# Editing a minibinder against a DksA C4-type domain-containing protein

The target is a DksA C4-type domain-containing protein from unclassified Thalassotalea.

Target sequence: MIDNKDLLEQFRRFIWQNKTANAIELSIETVDWNGSEPRLKYQVVKILPHDANEQQVEAAMQDLCANSNYFATCALCKKPELAGKMYDEYLCQRCAKSQ

Starting binder: MKIAQIEIIASAEDRSAESVAQKVKEALGMNPEKEAEAYYFEDDDLNYIVIGIMDDDGEEVIDIRISGSRENALRIARAILEILLQ

The predicted pose of the binder on its target:
């Protein structure tokens, strides 16, 4: 079982942080299907006060990494992955190709 | 580990996300995964690059986001800027 701190070490690269004058936004990539072709879109999944400290941001990232709506774990390699990038319910793209 | 993140926004008038991704593949030796018209590069050094078309206030742009160590993110960003400025 992977705890939230271990997940965060593996997932930090996938959570995009944008600090504005009013807020710190945490976002993940997703796909906008509303046009004639799919488009890349970054979905804001958490908003924090602009003056949130490192501990507050860290806690929010840990909560986000544990949310199965956004992240999944490959059954074969056991590595976490963005849920929208999984090959299927069980395998990441890399492991699916090696099968 | 500290992750540096860089966003580069480029014109989509004379290039496509696919053409940029192909040049990035050639320049960095990384093989992208294509999903839903976006191109995702990752490796075992925790480098991560996402290239895709985005709508930015009614204009199509190519959005490029880079995650990695400070050293790797700078190296990757430099390579991508050289591609875009040719």
């Amino acid at each position: 079982m992977i705890d939230n701190k271990d997940l965060l070490e593996q997932f930090r690269r996938f959570i995009w942080q944008n600090k504005t004058a009013n807020a710190i936004e945490l976002s993940i990539e997703t796909v906008d299907w509303n046009g004639s072709e799919p488009r890349l879109k970054y979905q804001v999944v958490k908003i924090l006060p602009h003056d949130a400290n490192e501990q507050q941001v860290e806690a929010a990232m840990q909560d986000l990494c544990a949310n199965s709506n956004y992240f999944a774990t490959c059954a074969l390699c056991k590595k976490p992955e963005l849920a929208g990038k999984m090959y299927d319910e069980y395998l990441c793209q890399r492991c699916a190709k090696s099968q | 580990m500290k992750i540096a993140q860089i966003e580069i926004i480029a014109s989509a008038e004379d290039r496509s996300a696919e053409s940029v991704a192909q040049k990035v593949k050639e320049a960095l030796g990384m093989n992208p995964e294509k999903e839903a018209e976006a191109y995702y590069f990752e490796d075992d050094d925790l480098n991560y690059i996402v290239i895709g078309i985005m709508d930015d206030d009614g204009e199509e742009v190519i959005d490029i986001r880079i995650s990695g160590s400070r050293e790797n993110a700078l190296r990757i960003a430099r390579a991508i800027l050289e591609i875009l400025l040719q």

All structures and binding outcomes here come from computation, and none has been measured.

1. The binder with Tyr48Pro and Ser67Asp is predicted to underperform the reference (the best design so far, here the starting binder). In the reference, Tyr48 lies against the target's Arg13, Phe14, Trp16 and Glu29 and hydrogen-bonds to Glu29, while Ser67 hydrogen-bonds to the backbone of target Arg13. The mutant cannot be placed reliably. Losing the aromatic ring or straining its strand with proline could contribute, as could the new charge at 67.

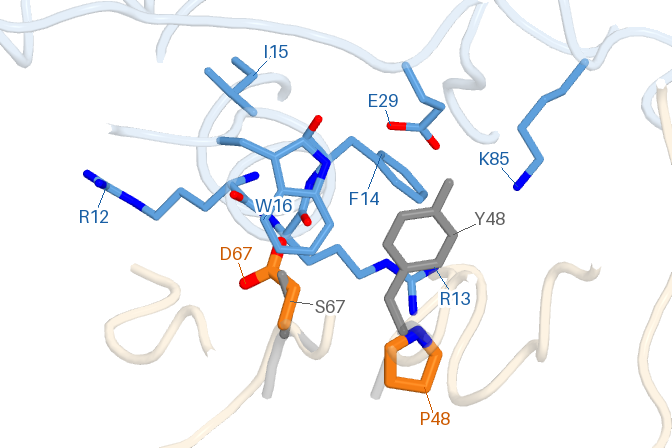
Tyr48Pro and Ser67Asp overlaid on the earlier pose near target Arg13, Trp16 and Glu29, with old side chains gray, new ones orange and target residues blue. The close-ups each come from a single predicted structure, whose polar contacts are dashed; the text follows the consensus of the predictions, so the two can differ.

2. In the modelled complex, Glu35Gln is an affinity-neutral change. Glu35 only grazes the target's Lys85 and Gln93, whereas glutamine settles against Lys85. Elsewhere, binder Asp43 loses its backbone hydrogen bond to target Arg13, and binder Asp55 its salt bridge to target Arg39. Gain and losses may cancel, and the reference stays.

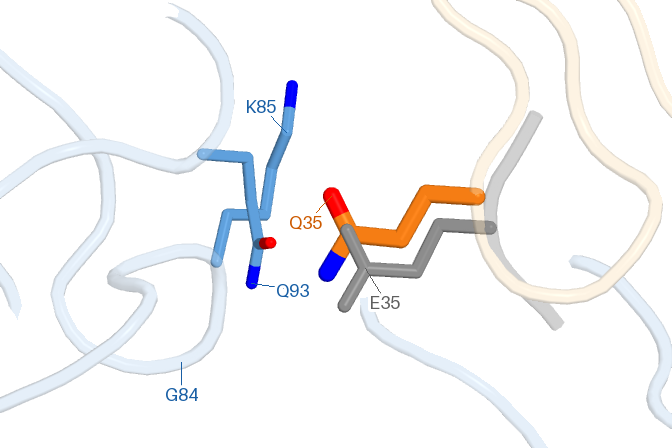
Glu35Gln beside target Lys85 and Gln93.

3. With the reference as the baseline, Tyr48Val plus Ser67Gln sharply lowers predicted affinity. Again no dependable pose emerges. Valine suits a strand, so proline's backbone strain cannot be the explanation both times. More likely, the binder misses Tyr48's broad contact, Ser67's compact hydrogen bond, or both.

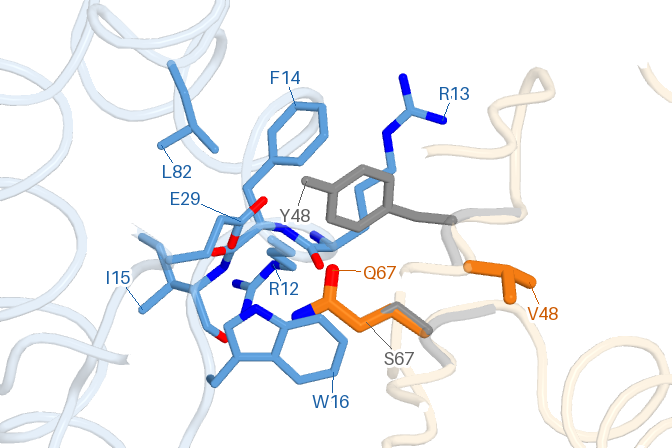
Tyr48Val and Ser67Gln overlaid on the earlier pose near target Arg13, Phe14 and Trp16.

4. The binder with Val50Pro and Glu60Asp is predicted to outbind the reference, and replaces it. Position 50, in Tyr48's strand, trades contact with target Leu40 for contact with target Trp16. Asp60 keeps the salt bridge to target Arg39, although binder Ile53 and Asp55 lose their interactions with that arginine. Proline rings often sit well against aromatic faces, a plausible source of the gain, but the two edits share the credit.

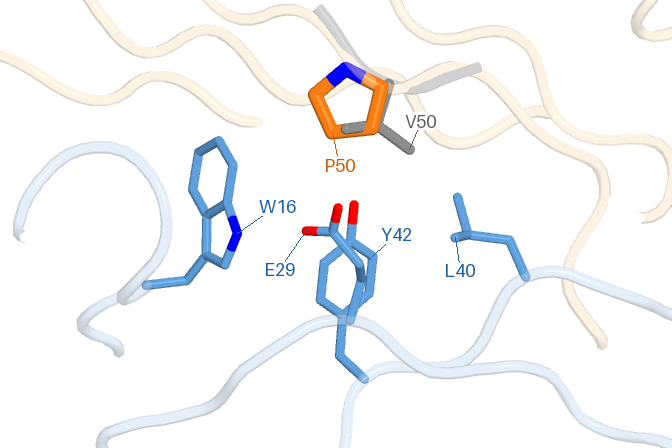
Val50Pro near target Trp16 and Leu40.

5. Phe41Tyr with Asp55Glu is computed to be an affinity-reducing change. Neither residue at 41 engages the target steadily, and either acid at 55 merely brushes target Arg39. Binder Leu46 leaves target Gln10, while binder Ile3 gains contact with target Arg12 and binder Tyr40 a hydrogen bond to target Glu29. These shifts do not clearly explain the decline.

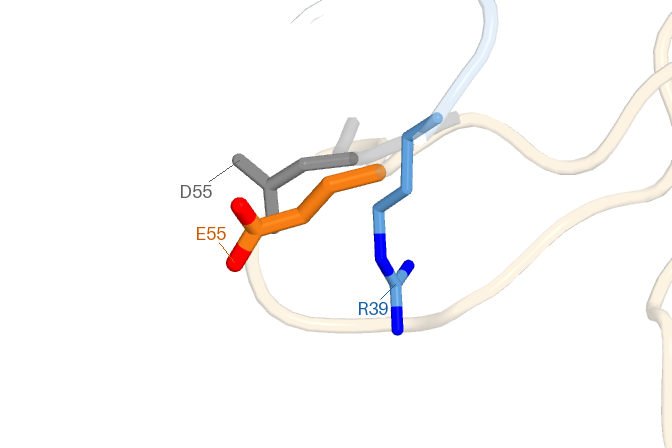
Asp55Glu beside target Arg39.

6. Relative to the reference, Leu46Ile plus Tyr48Arg lowers predicted affinity. Isoleucine gives up leucine's contacts with target Glu9 and Gln10. Arg48 still meets target Arg13 and Phe14 and forms a salt bridge with Glu29, but it loses Trp16 and brings positive charge close to the target's Lys85. Binder Pro50 also leaves Trp16. A new salt bridge may be poor compensation for lost packing and nearby repulsion.

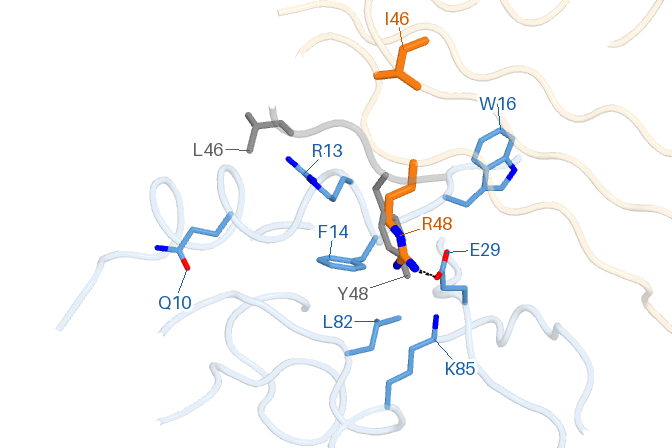
Tyr48Arg and Leu46Ile near target Gln10, Trp16, Glu29 and Lys85.

7. The binder with Glu59Lys and Asp63Ser is expected to outbind the reference, and both edits are carried forward. Position 59 has no lasting target contact before or after, and 63 still only skims target Leu40 and Tyr42. Binder Glu35 gains contact with target Lys85, while binder Met54 loses target Leu40. The contacts offer little explanation, though making an acidic binder less negative might help.

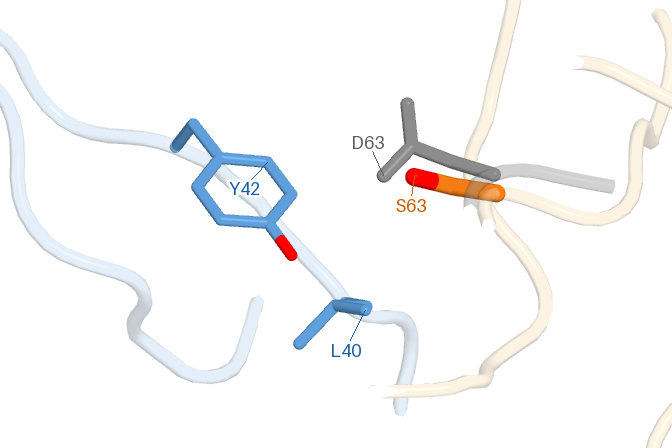
Asp63Ser near target Leu40 and Tyr42.

8. In the modelled complex, Pro50Val with Asp60Glu is a strongly affinity-reducing change. This undoes mutant 4. Valine returns to target Leu40, and the salt bridge from 60 to target Arg39 persists. Binder positions 48, 50 and 67 all lose contact with target Trp16, suggesting that Pro50 helps seat its neighbors around that ring.

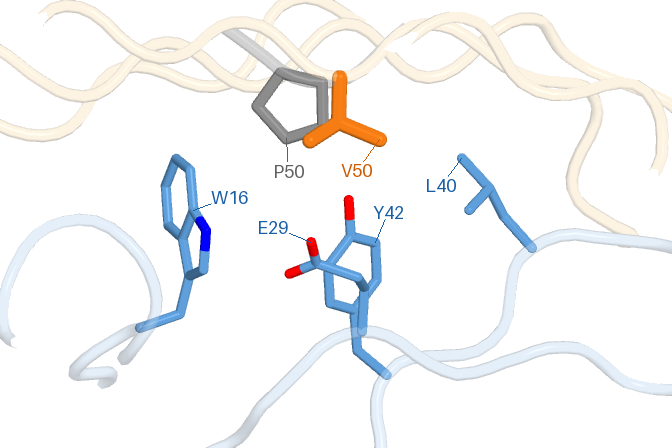
Pro50Val near target Trp16 and Leu40.

9. Against the reference, Glu33Asp plus Arg65Phe greatly lowers predicted affinity. Asp33 retains the salt bridge to target Arg94, and Phe65 touches target Trp16 and Tyr42, as arginine does. However, binder Tyr48 no longer rests against target Glu29. Arginine's positive charge may suit the two aromatic rings better than a third ring does, though the shorter acid at 33 could also matter.

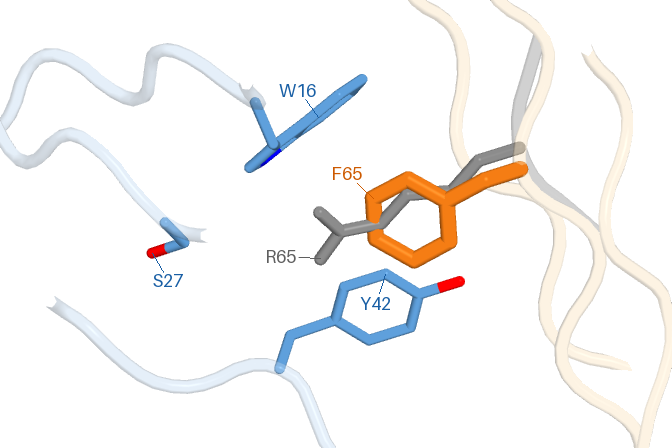
Arg65Phe near target Trp16 and Tyr42.

10. The binder with Glu33Gln and Tyr48Leu is predicted to underperform the reference. Uncharged Gln33 loses the salt bridge to target Arg94. Leu48 keeps target Arg13 and Phe14 but reaches neither Trp16 nor Glu29, and it has no hydroxyl to offer a hydrogen bond. Binder Pro50 and Ser67 also come away from Trp16. A hydrophobic side chain alone seems unable to do tyrosine's job, although the lost bridge is another suspect.

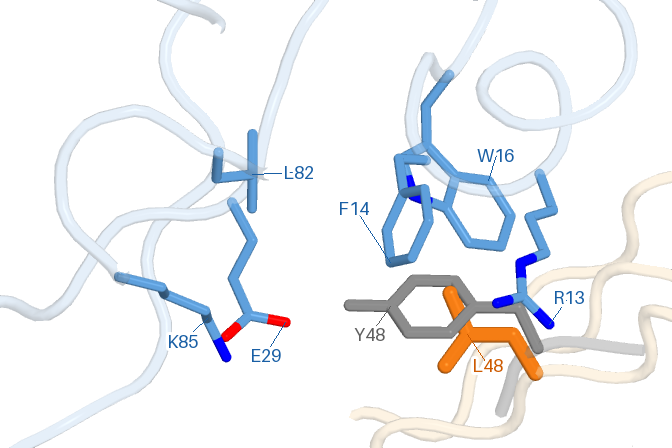
Tyr48Leu near target Arg13, Phe14, Trp16 and Glu29.

11. In the modelled complex, Glu35Gln is an affinity-enhancing change, and this mutant becomes the reference. Both side chains lie against target Lys85, so the contacts do not account for the gain. The same edit is neutral in mutant 2, where it comes with two lost interactions; here none is lost. An edit's value evidently can depend on the surrounding sequence.

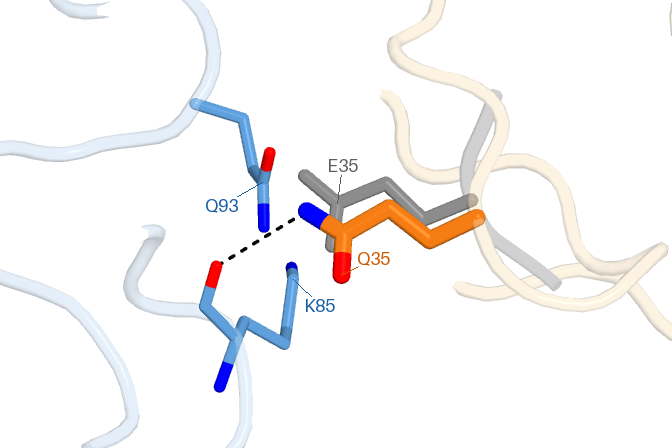
Glu35Gln beside target Lys85 and Gln93.

12. With the reference as the baseline, Glu37Tyr plus Tyr48Val steeply lowers predicted affinity. The binder's Glu37, in a loop, touches target Pro38 and sits near the like charge of the target's own Glu37. Removing that repulsion could help in principle, but the mutant's position on the target is uncertain. Tyr48Val is shared with mutant 3, making it the likelier cause.

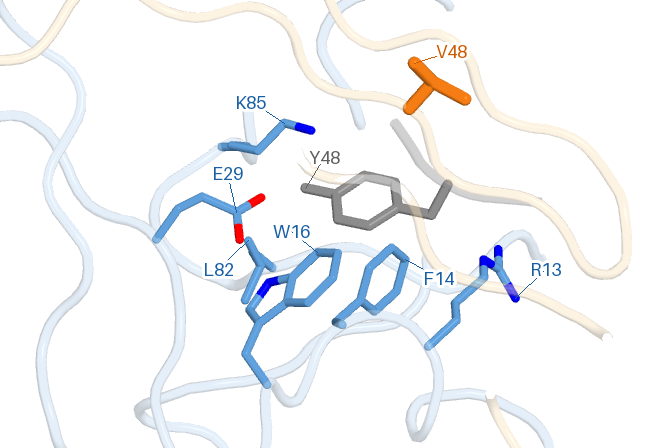
Tyr48Val overlaid on the earlier pose near target Phe14, Trp16 and Glu29.

13. The binder with Ala36Lys and Glu37Met is predicted to underperform the reference by a wide margin. Ala36 nestles among the target's Val31, Trp33 and Pro38, whereas lysine keeps only Trp33. Met37 retains target Pro38 and removes the repulsion, and binder Tyr48 gains a hydrogen bond to target Lys85. Those benefits are apparently outweighed, perhaps because a long, charged side chain fits this nonpolar niche poorly.

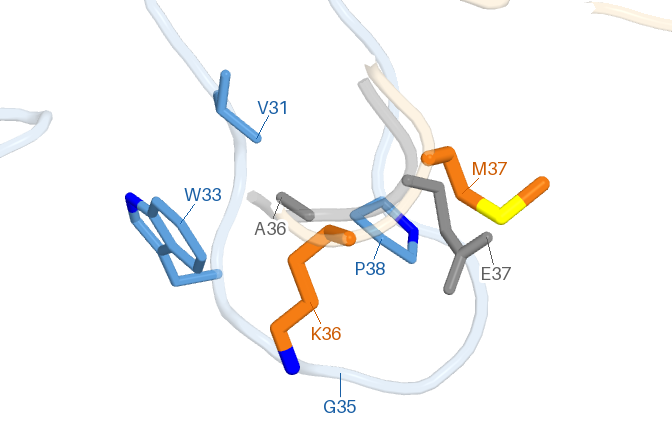
Ala36Lys and Glu37Met near target Val31, Trp33 and Pro38.

14. Leu46Glu with Pro50Val is computed to be an affinity-reducing change. Leu46 leans on target Arg13, but glutamate scarcely reaches it and forms no salt bridge. Val50 again swaps target Trp16 for Leu40. Binder Asp43 and Asn47 gain backbone hydrogen bonds to Arg13, seemingly too little to compensate. The parallel with mutant 8 strengthens the case for proline at 50.

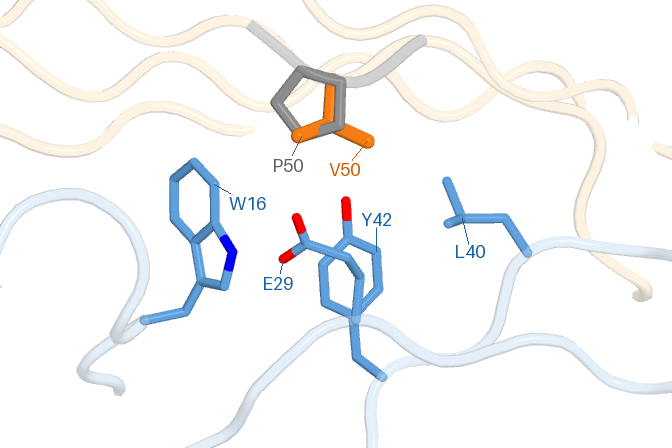
Pro50Val near target Trp16 and Leu40.

15. Relative to the reference, Asp55Gly plus Arg65Val markedly lowers predicted affinity. Position 55 remains at the fringe of target Arg39, and Val65 still touches target Trp16 and Tyr42. Binder Tyr48 loses Trp16, and binder Met1 and Ile3 release target Glu9 and Arg12, though contacts appear elsewhere. As in mutant 9, touching the same rings may not substitute for arginine's reach and charge. Glycine could also loosen its strand.

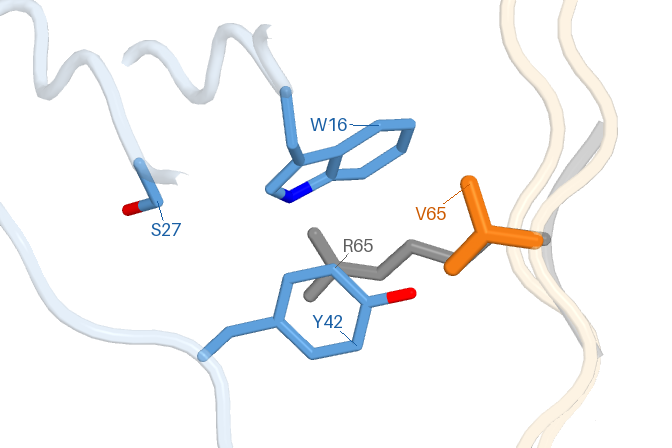
Arg65Val near target Trp16 and Tyr42.

16. The binder with Gln5Glu and Ser63Arg is expected to fall far short of the reference. Gln5 hydrogen-bonds to the backbone of target Ile15 and Gln17. Glutamate lacks its amide donor and instead pairs with target Arg12, while staying on Trp16. Arg63 gains contact with target Tyr42, but binder Tyr48, Pro50 and Ser67 all leave Trp16. The lost backbone bonds may matter more than the new salt bridge, or the bulky arginine may disturb the fit.

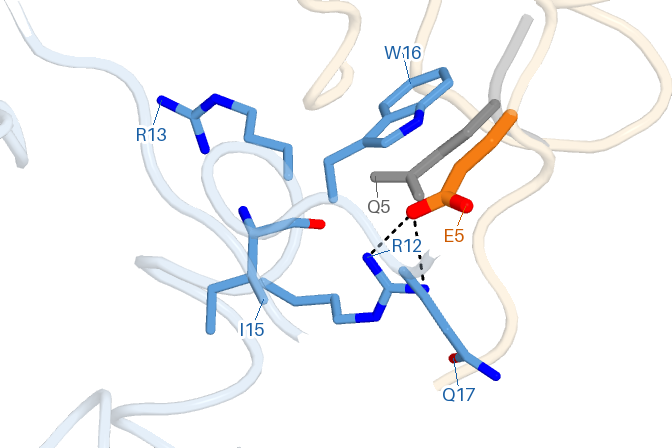
Gln5Glu near target Arg12, Ile15, Trp16 and Gln17.

17. In the modelled complex, Gln35Glu with Ser67Glu is a strongly affinity-reducing change. Glu35 forms a salt bridge with target Lys85 and touches Gln93. Glu67 stays against target Arg13 and Trp16 but loses serine's hydrogen bond to the Arg13 backbone, and binder Met1, Ile3 and Leu46 lose contacts nearby. Reversing mutant 11 probably costs something, and the lost hydrogen bond plausibly adds to it.

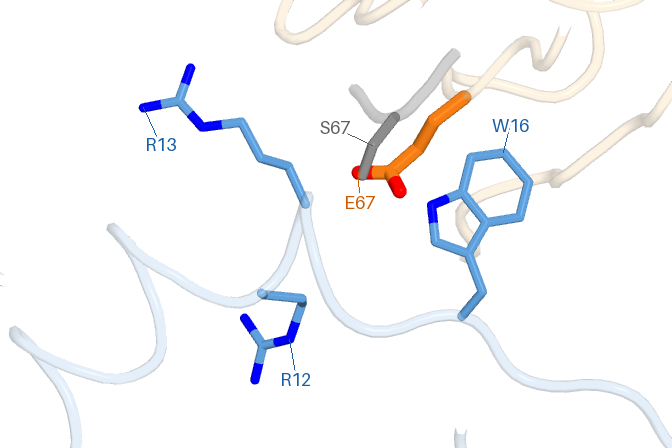
Ser67Glu near target Arg12, Arg13 and Trp16.

The best design overall is mutant 11, which carries Glu35Gln, Val50Pro, Glu59Lys, Glu60Asp and Asp63Ser. It has a confidently modelled interface and is predicted to bind far better than the starting binder.

Final binder: MKIAQIEIIASAEDRSAESVAQKVKEALGMNPEKQAEAYYFEDDDLNYIPIGIMDDDGKDVISIRISGSRENALRIARAILEILLQ

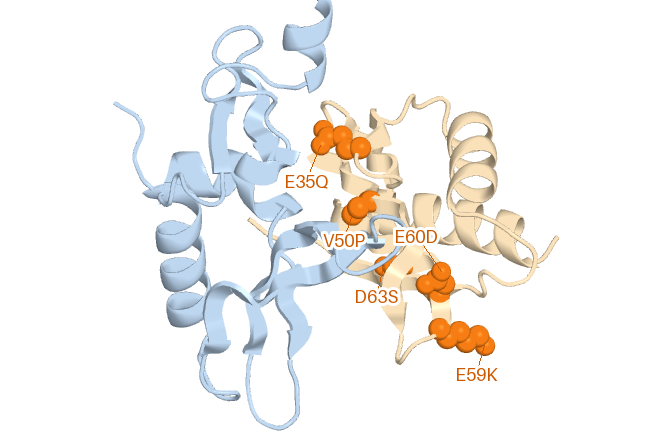
The whole final complex, with the target pale blue, the binder pale orange and side chains that differ from the start as orange spheres.

The predictions favor a binder that surrounds the target's Trp16 and holds the backbone next to it. Around that ring they favor tyrosine at binder position 48, whose hydroxyl also reaches target Glu29, a compact proline at 50, and a long, positive arginine at 65. Neutral hydrogen-bond donors anchor the target's backbone: Gln5 at target Ile15 and Gln17, and the small Ser67 at target Arg13.

Farther out, the favored binder has alanine at 36 for the target's Val31, Trp33 and Pro38, leucine at 46 against target Arg13, and glutamine at 35 beside target Lys85. Acids at binder positions 33, 42 and 60 pair with the target's Arg94, Arg13 and Arg39.

The predictions argue against replacing Tyr48 or Arg65, enlarging Ala36 or Ser67, and trading backbone hydrogen bonds or contact with target Trp16 for a new salt bridge. Because most edits come in pairs, these preferences are inferences, best supported at positions 48 and 50, where the pattern repeats with different partner edits.